Researcher: What surface does this nanobody cover on its target, the chloroplast ATP synthase epsilon chain?

Target: MKLNLYVLTPKRIIWDCEVKEIILSTNSGQIGVLPNHAPINTAVDMGPLRIRLLNDQWLTAVLWSGFARIVNNEIIILGNDAELGSDIDPEEAQQALEIAEANVSRAEGTKELVEAKVALRRARIRVEAVNWIPPSN

Starting binder: QVQLQESGGGLVQAGGSLRLSCKASGITFSKYAFTWYRQAPGKERELVALIARAGATATVDSVKGRFTISRDNVQNTVYLEMNNLKPEDTAVYYCNARDGSLGLDYWGQGTQVTVSS

The two are predicted to dock like this:
């Protein structure tokens, strides 16, 4: 009743652990993966990866898009970049969000606006990751 | 006590093929996930492919469709089959064994792959 989770980037393995389930963000929405799930190969959207540990505690990581393969109760996520939610300071994440919102409001020209919106989306995802409250039941 | 020995590197022309081997000793082989990394001169080491404990695999985009990782749990050996090699694949290739339950990594000494144009 467990899965083996491997989270890697092109540079290294970020995390390797046994888990009860994950919630993964894909371009078609969030999917839950439990043991004995049918095989999946899917693109991973920018967003949170939510992980339920064997002790039923939840952890969050942030994936900056990538690819996931699930087969034989093994989950391999190759993210273009990734960070653990525990490494994100909630106050810094909130401040970065406010700066990003202001930068979108101030952006002049197409290039500056595109860059500001990318930064805003990234900041929103980091805040979402650190503020998520797992179900108590 | 744990040893990983890579072999099978060498000089090959572009478009050619090589098979790298990583022989493991001093471990319970089936409990480990294995990874190939590579490092070109002047560049950071990068992950190439992983094979998980039960055999699931992943490869990075730059080698997808060209490189295949596999394992032989009887021979305690991990392979990297490299096809359609490009000069950009020139690097020292390292085998890594990881037991996530203990947080331990083991590294081989590396084998040189050189792809000439």
């Amino acid at each position: 009743m467990k899965l083996n989770l491997y989270v890697l980037t092109p540079k290294r393995i970020i995390w390797d652990c046994e888990v009860k389930e994950i919630i993964l963000s894909t371009n078609s929405g969030q999917i839950g993966v439990l043991p004995n799930h049918a095989p999946i190969n899917t693109a991973v959207d920018m967003g949170p990866l939510r992980i339920r540990l064997l002790n039923d505690q939840w952890l969050t990581a942030v994936l900056w898009s990538g690819f996931a393969r699930i087969v034989n109760n093994e989950i391999i996520i190759l993210g273009n970049d990734a960070e653990l939610g525990s490494d994100i300071d909630p106050e810094e994440a909130q401040q970065a969000l406010e700066i990003a919102e202001a930068n979108v409001s101030r952006a002049e020209g197409t290039k500056e606006l595109v860059e500001a919106k990318v930064a805003l989306r990234r900041a929103r995802i980091r805040v979402e990751a650190v503020n998520w409250i797992p179900p108590s039941n | 006590q744990v040893q990983l020995q890579e072999s099978g590197g060498g000089l090959v022309q572009a478009g050619g093929s090589l098979r790298l081997s990583c022989k493991a000793s001093g471990i319970t082989f089936s409990k480990y996930a294995f990874t190939w990394y590579r490092q070109a001169p002047g560049k950071e080491r990068e992950l190439v492919a992983l094979i998980a404990r039960a055999g699931a695999t992943a490869t990075v985009d730059s080698v997808k469709g060209r490189f295949t990782i596999s394992r032989d749990n009887v021979q305690n050996t991990v392979y990297l089959e490299m096809n359609n090699l490009k000069p950009e694949d020139t690097a020292v290739y390292y085998c890594n064994a990881r037991d996530g339950s203990l947080g331990l990594d083991y590294w081989g000494q590396g084998t040189q792959v050189t792809v000439s144009s």

Modeller: Mostly a face of beta strands. The target's Y6, L8, I13 and I76 offer hydrophobic packing, alongside acidic D16 and E74 and a loop carrying P10 and K11. Numbering is sequential along each chain, without an antibody scheme. These binders were never made or tested; structures and outcomes alike are computed.

Researcher: Is the A58V/R98Y variant worse at binding than the starting design?

Modeller: No, they're predicted to be comparable, so the start remains the running best. In CDR2, valine reaches the target's L78 as well as I76. In CDR3, tyrosine still lies against target I13 and D16 but lacks arginine's salt bridge. Gain and loss may cancel.

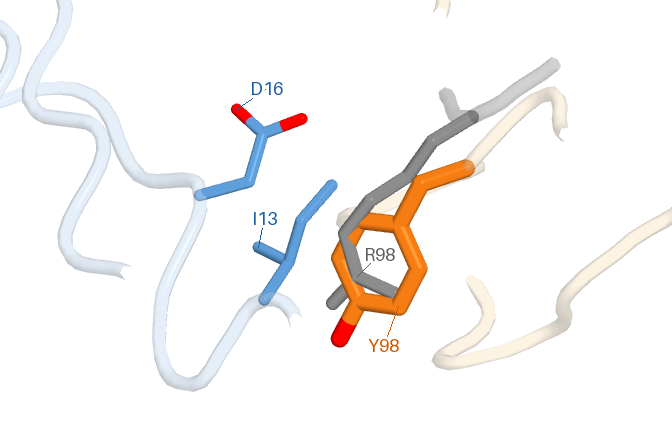
R98Y beside I13 and D16, with the old side chain gray, the new one orange and target residues blue. In every panel, a dashed line is a polar contact in that particular model; a bond that most other predictions lack is treated as absent in the text.

Researcher: Does A52S/A56T, in CDR2, weaken the interaction?

Modeller: Yes, sharply, in the prediction. Both alanines touch target E74, and A52 also meets Y6. The variant has no reliable placement. Larger, polar side chains may fit poorly here, though neither substitution can be singled out.

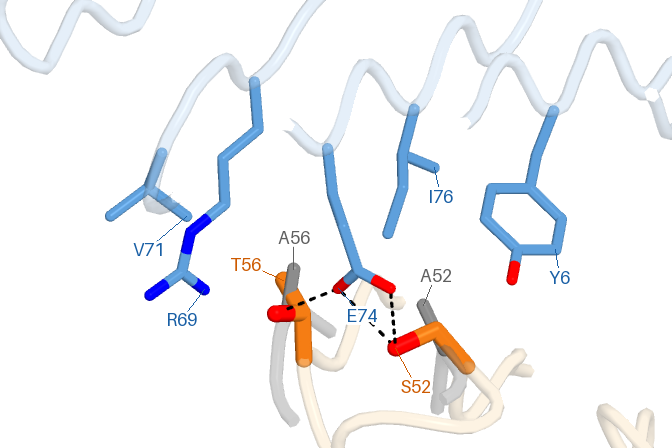
A52S and A56T with target Y6, E74 and I76.

Researcher: Is S101K, in CDR3, better, worse or the same for binding?

Modeller: About the same, as modelled, and it isn't kept. Serine makes no lasting contact. Lysine reaches target E18 but approaches the positively charged K2, which may offset any benefit.

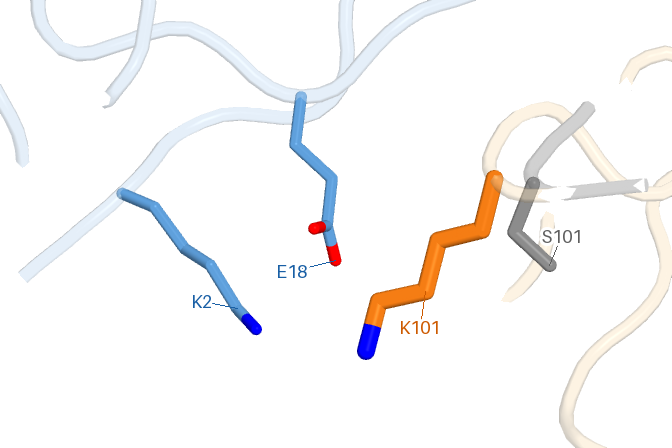
S101K with target K2 and E18.

Researcher: Does L50G/G100L hurt binding?

Modeller: Yes, predicted binding falls steeply. The binder's L50, in CDR2, rests on target L8, I13 and I76, whereas glycine only grazes Y6 and L8. The new CDR3 leucine meets target W15 and D16, and the binder shifts. Lost hydrophobic packing is a plausible cause, but the substitutions come together.

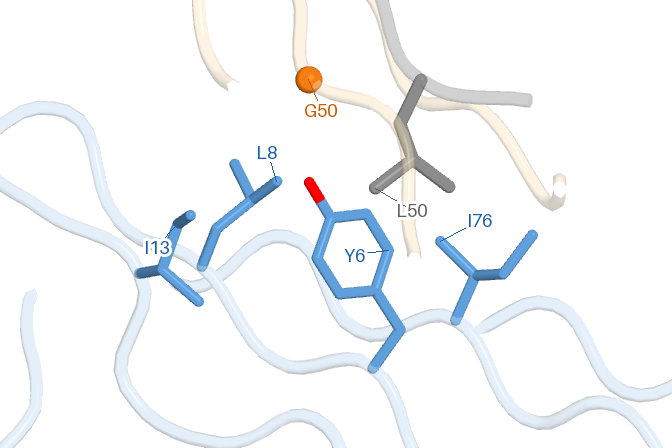
L50G with target Y6, L8, I13 and I76.

Researcher: Is A52T alone worse at binding than the running best?

Modeller: Yes, it's predicted to be far worse. Alanine fits against target Y6 and E74, while threonine leaves no trustworthy bound arrangement. I infer that a branched side chain has too little room.

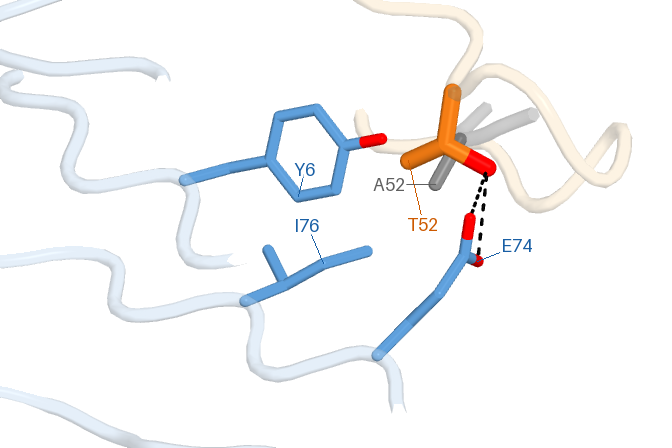
A52T with target Y6, E74 and I76.

Researcher: Does R98H weaken the interaction?

Modeller: No, the modelled interaction tightens, and this becomes the running best. Histidine keeps the packing against target I13 and D16 and trades the salt bridge for a hydrogen bond to D16. The binder also gains backbone hydrogen bonds from R53 to target Y6 and from G100 to D16. A compact polar ring may sit better here than a long, flexible chain.

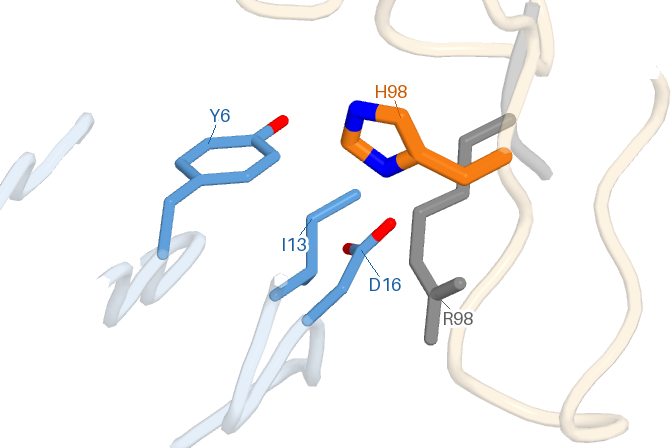
R98H with target Y6, I13 and D16.

Researcher: Is H98Y better, worse or the same, compared with that design?

Modeller: Worse, by prediction, so histidine stays. Tyrosine still touches target I13 and D16, but the hydrogen bonds to D16 from binder positions 98 and 100 disappear. The larger ring may fit less well.

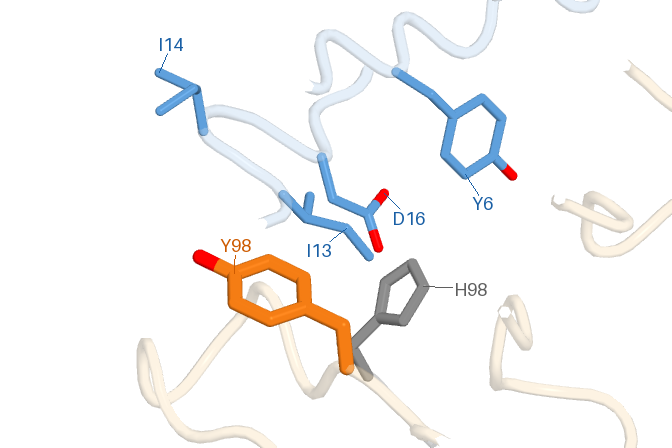
H98Y with target Y6, I13, I14 and D16.

Researcher: Does A52Y/S101R hurt binding?

Modeller: Yes, the expected loss is large, and the binder can't be placed confidently. Its S101 only brushes target D16, while A52 sits directly against Y6 and E74. Crowding at 52 would agree with A52T, although arginine could contribute.

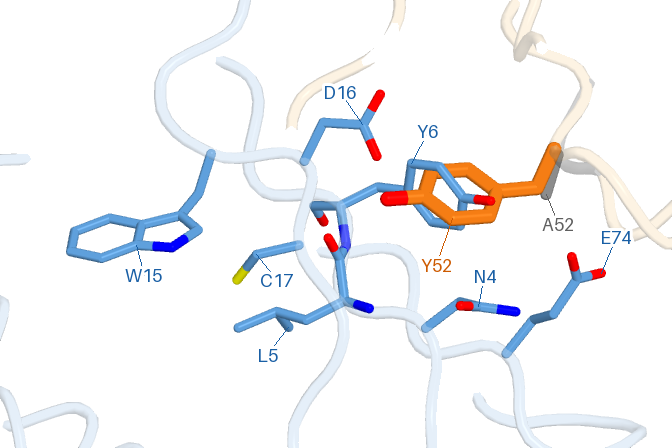
A52Y, with the variant laid onto the earlier design's pose, near target Y6, D16 and E74.

Researcher: Is the L50G/S101T variant worse at binding than the running best?

Modeller: Yes, far worse in the prediction, with no dependable structure to inspect. Glycine removes the side chain covering target Y6, L8 and I76. Both pairs containing L50G fare badly, which implicates it without isolating it.

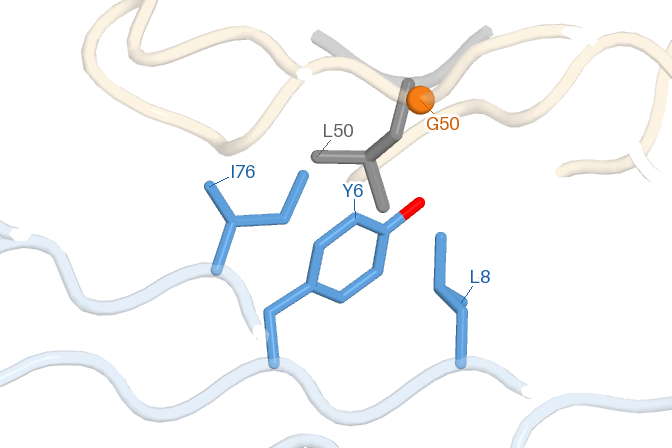
L50G with target Y6, L8 and I76.

Researcher: Does A52L/H98R weaken the interaction?

Modeller: Yes, the computed interaction is much weaker, and no convincing pose emerges. Arginine undoes the earlier gain beside target D16, and leucine probably overfills alanine's space by Y6 and E74. Their shares can't be separated.

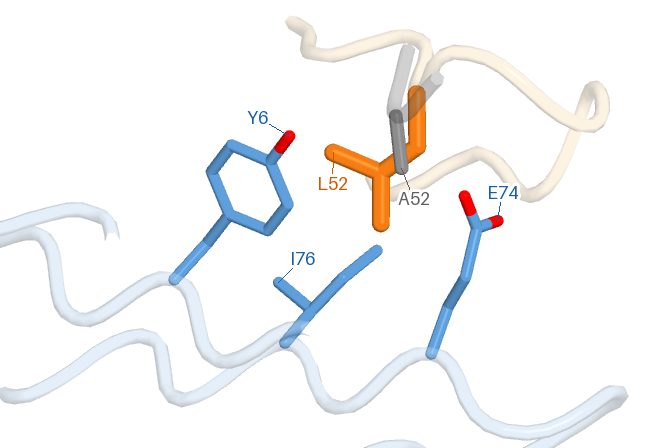
A52L with target Y6, E74 and I76.

Researcher: Is D99E, in CDR3, better, worse or the same for binding?

Modeller: Much the same, as predicted, so aspartate stays. It only skims target D16, and glutamate finds no steady partner. The hydrogen bond from binder G100 to D16 also goes, suggesting that bond is dispensable.

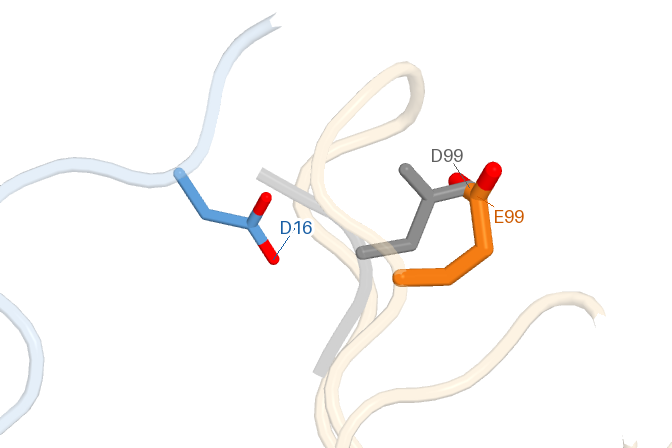
D99E with target D16.

Researcher: Does A33L/A54G hurt binding?

Modeller: No, it's predicted to help, and both substitutions join R98H in the running best. In CDR1, leucine keeps alanine's contact with target Y6 and extends to I13. In CDR2, glycine gives up packing against target E74 but retains the backbone hydrogen bond. Broader hydrophobic coverage or an easier loop turn could explain the gain, since neither substitution appears alone.

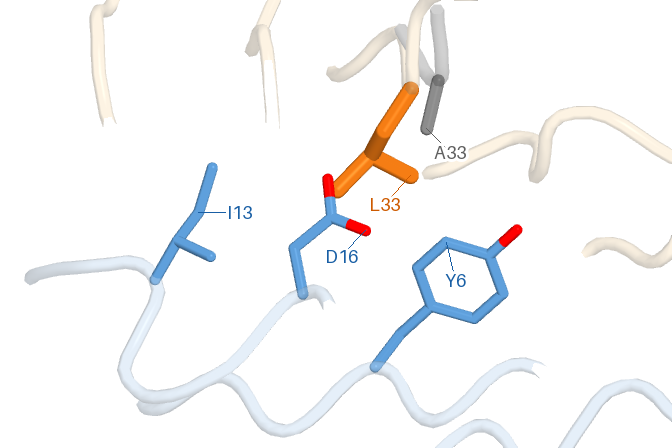
A33L with target Y6, I13 and D16.

Researcher: Is the L50W variant worse at binding than this running best?

Modeller: Yes, it's expected to be far worse. Leucine lies against target L8 and I76, and with tryptophan the binder's position becomes uncertain. Both are hydrophobic, so size or shape is the likely problem.

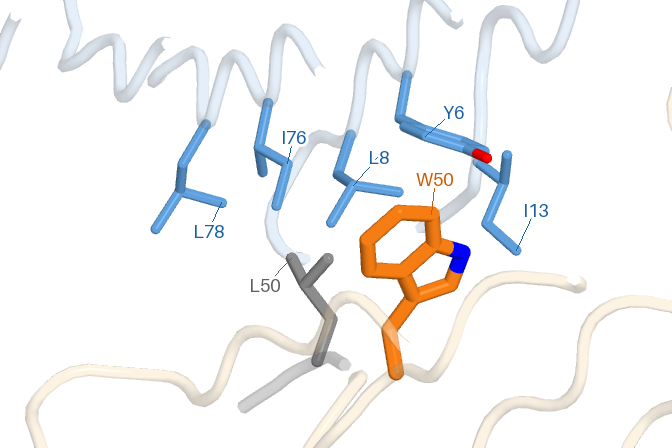
L50W with target Y6, L8, I13, I76 and L78.

Researcher: Does L33V/A52F weaken the interaction?

Modeller: Yes, greatly, as modelled, leaving no credible pose. Valine may fall short of leucine's span across target Y6 and I13, while phenylalanine adds bulk where alanine meets Y6. Either could matter, but every variant enlarging position 52 so far fares badly.

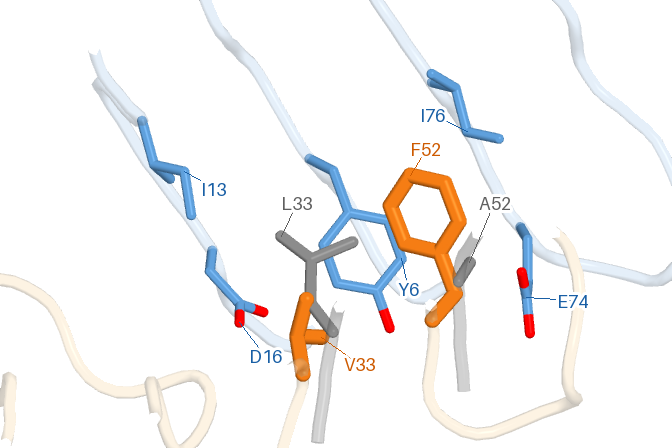
L33V and A52F with target Y6, I13 and E74.

Researcher: Is R53T, in CDR2, better, worse or the same for binding?

Modeller: Far worse, according to the prediction. The binder's R53 makes backbone hydrogen bonds to target Y6 and E74, another hydrogen bond to Y6 and a salt bridge to D16. Threonine hydrogen-bonds to Y6 and E74 but loses the backbone bonds and salt bridge, and binder L33 parts from target I13. Arginine's reach and charge seem to tie this region together.

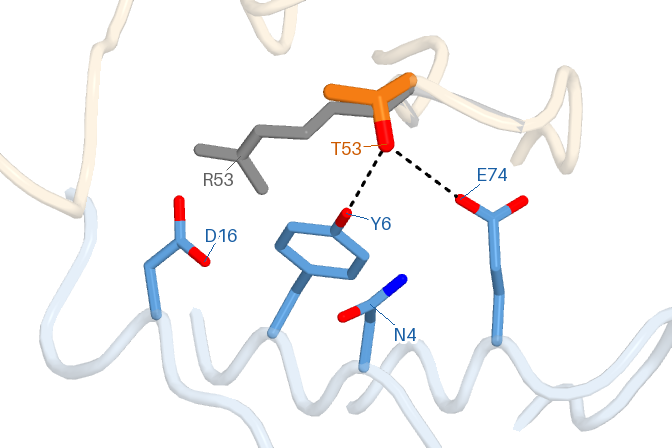
R53T with target N4, Y6, D16 and E74.

Researcher: Does H98N hurt binding?

Modeller: Yes, predicted binding weakens. Histidine touches target I13 and D16, but asparagine keeps only I13. In this running best, histidine no longer hydrogen-bonds to D16, so its advantage may lie in the ring's fit.

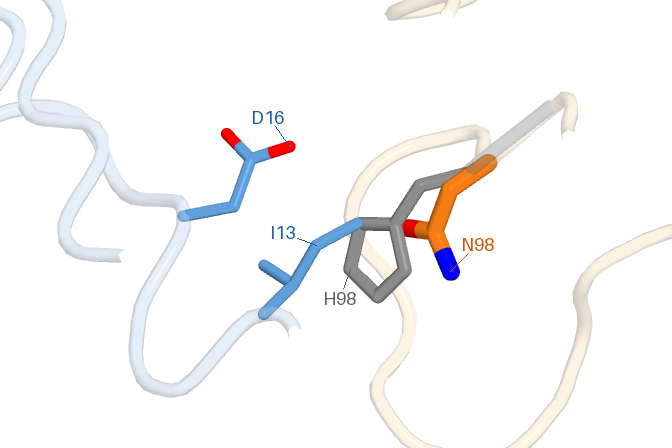
H98N with target I13 and D16.

Researcher: Is the L50F/D105T variant worse at binding than the running best?

Modeller: Yes, it's computed to be much worse. Phenylalanine adds target Y6 to leucine's contacts with L8 and I76, while threonine in CDR3 loses a faint contact with target I13. However, binder R53 loses its backbone hydrogen bonds to Y6 and E74, and binder G55 loses its bond to E74. The ring may displace CDR2, though D105T can't be excluded.

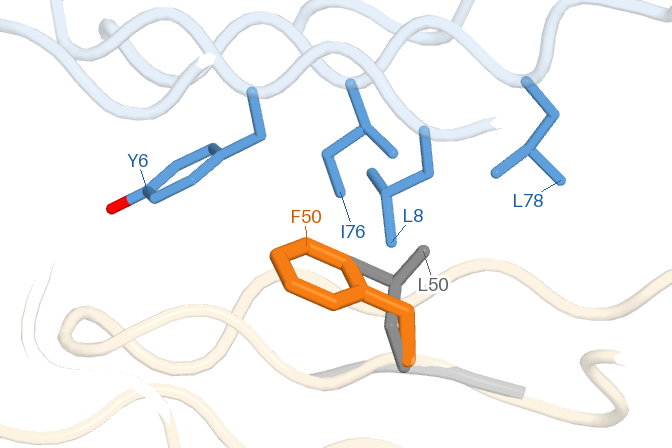
L50F with target Y6, L8, I76 and L78.

Researcher: Which design is best overall?

Modeller: The one carrying A33L/A54G/R98H, which is predicted to bind far better than the start, with a confidently modelled interface.

Final binder: QVQLQESGGGLVQAGGSLRLSCKASGITFSKYLFTWYRQAPGKERELVALIARGGATATVDSVKGRFTISRDNVQNTVYLEMNNLKPEDTAVYYCNAHDGSLGLDYWGQGTQVTVSS

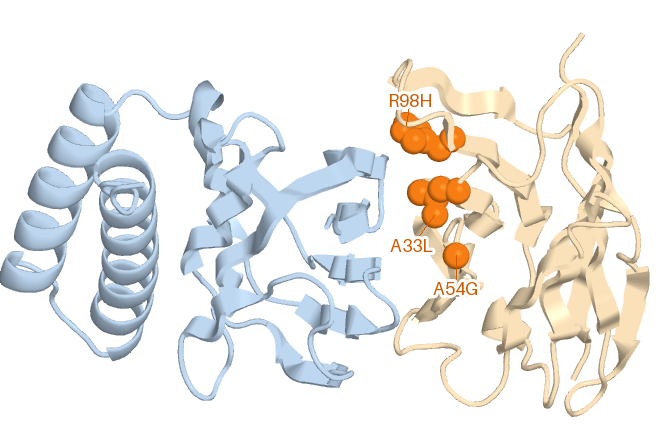
The final complex, with the target pale blue, the binder pale orange and side chains that differ from the start as orange spheres.

Researcher: What does this target want from a binder?

Modeller: The predictions favor closely fitted packing on the strands: leucine at binder position 33 over target Y6 and I13, leucine at 50 over L8 and I76, and a small alanine at 52 against Y6. Beside target D16, they favor a long, positive arginine at binder position 53 and a compact histidine at 98, ahead of arginine, tyrosine or asparagine.

The favored design also holds target E74 through the backbone of binder residues 53 to 56, including glycine at 54, and target R69 through binder T57. Framework residues E44 and L47 engage target K11 and P10 respectively, though no variant probes them.

Substitutions at binder positions 99 and 101 alone make little predicted difference. The predictions argue against enlarging 52, shortening 53 to threonine, or putting glycine or a bulky aromatic at 50, with some of that evidence resting on paired substitutions.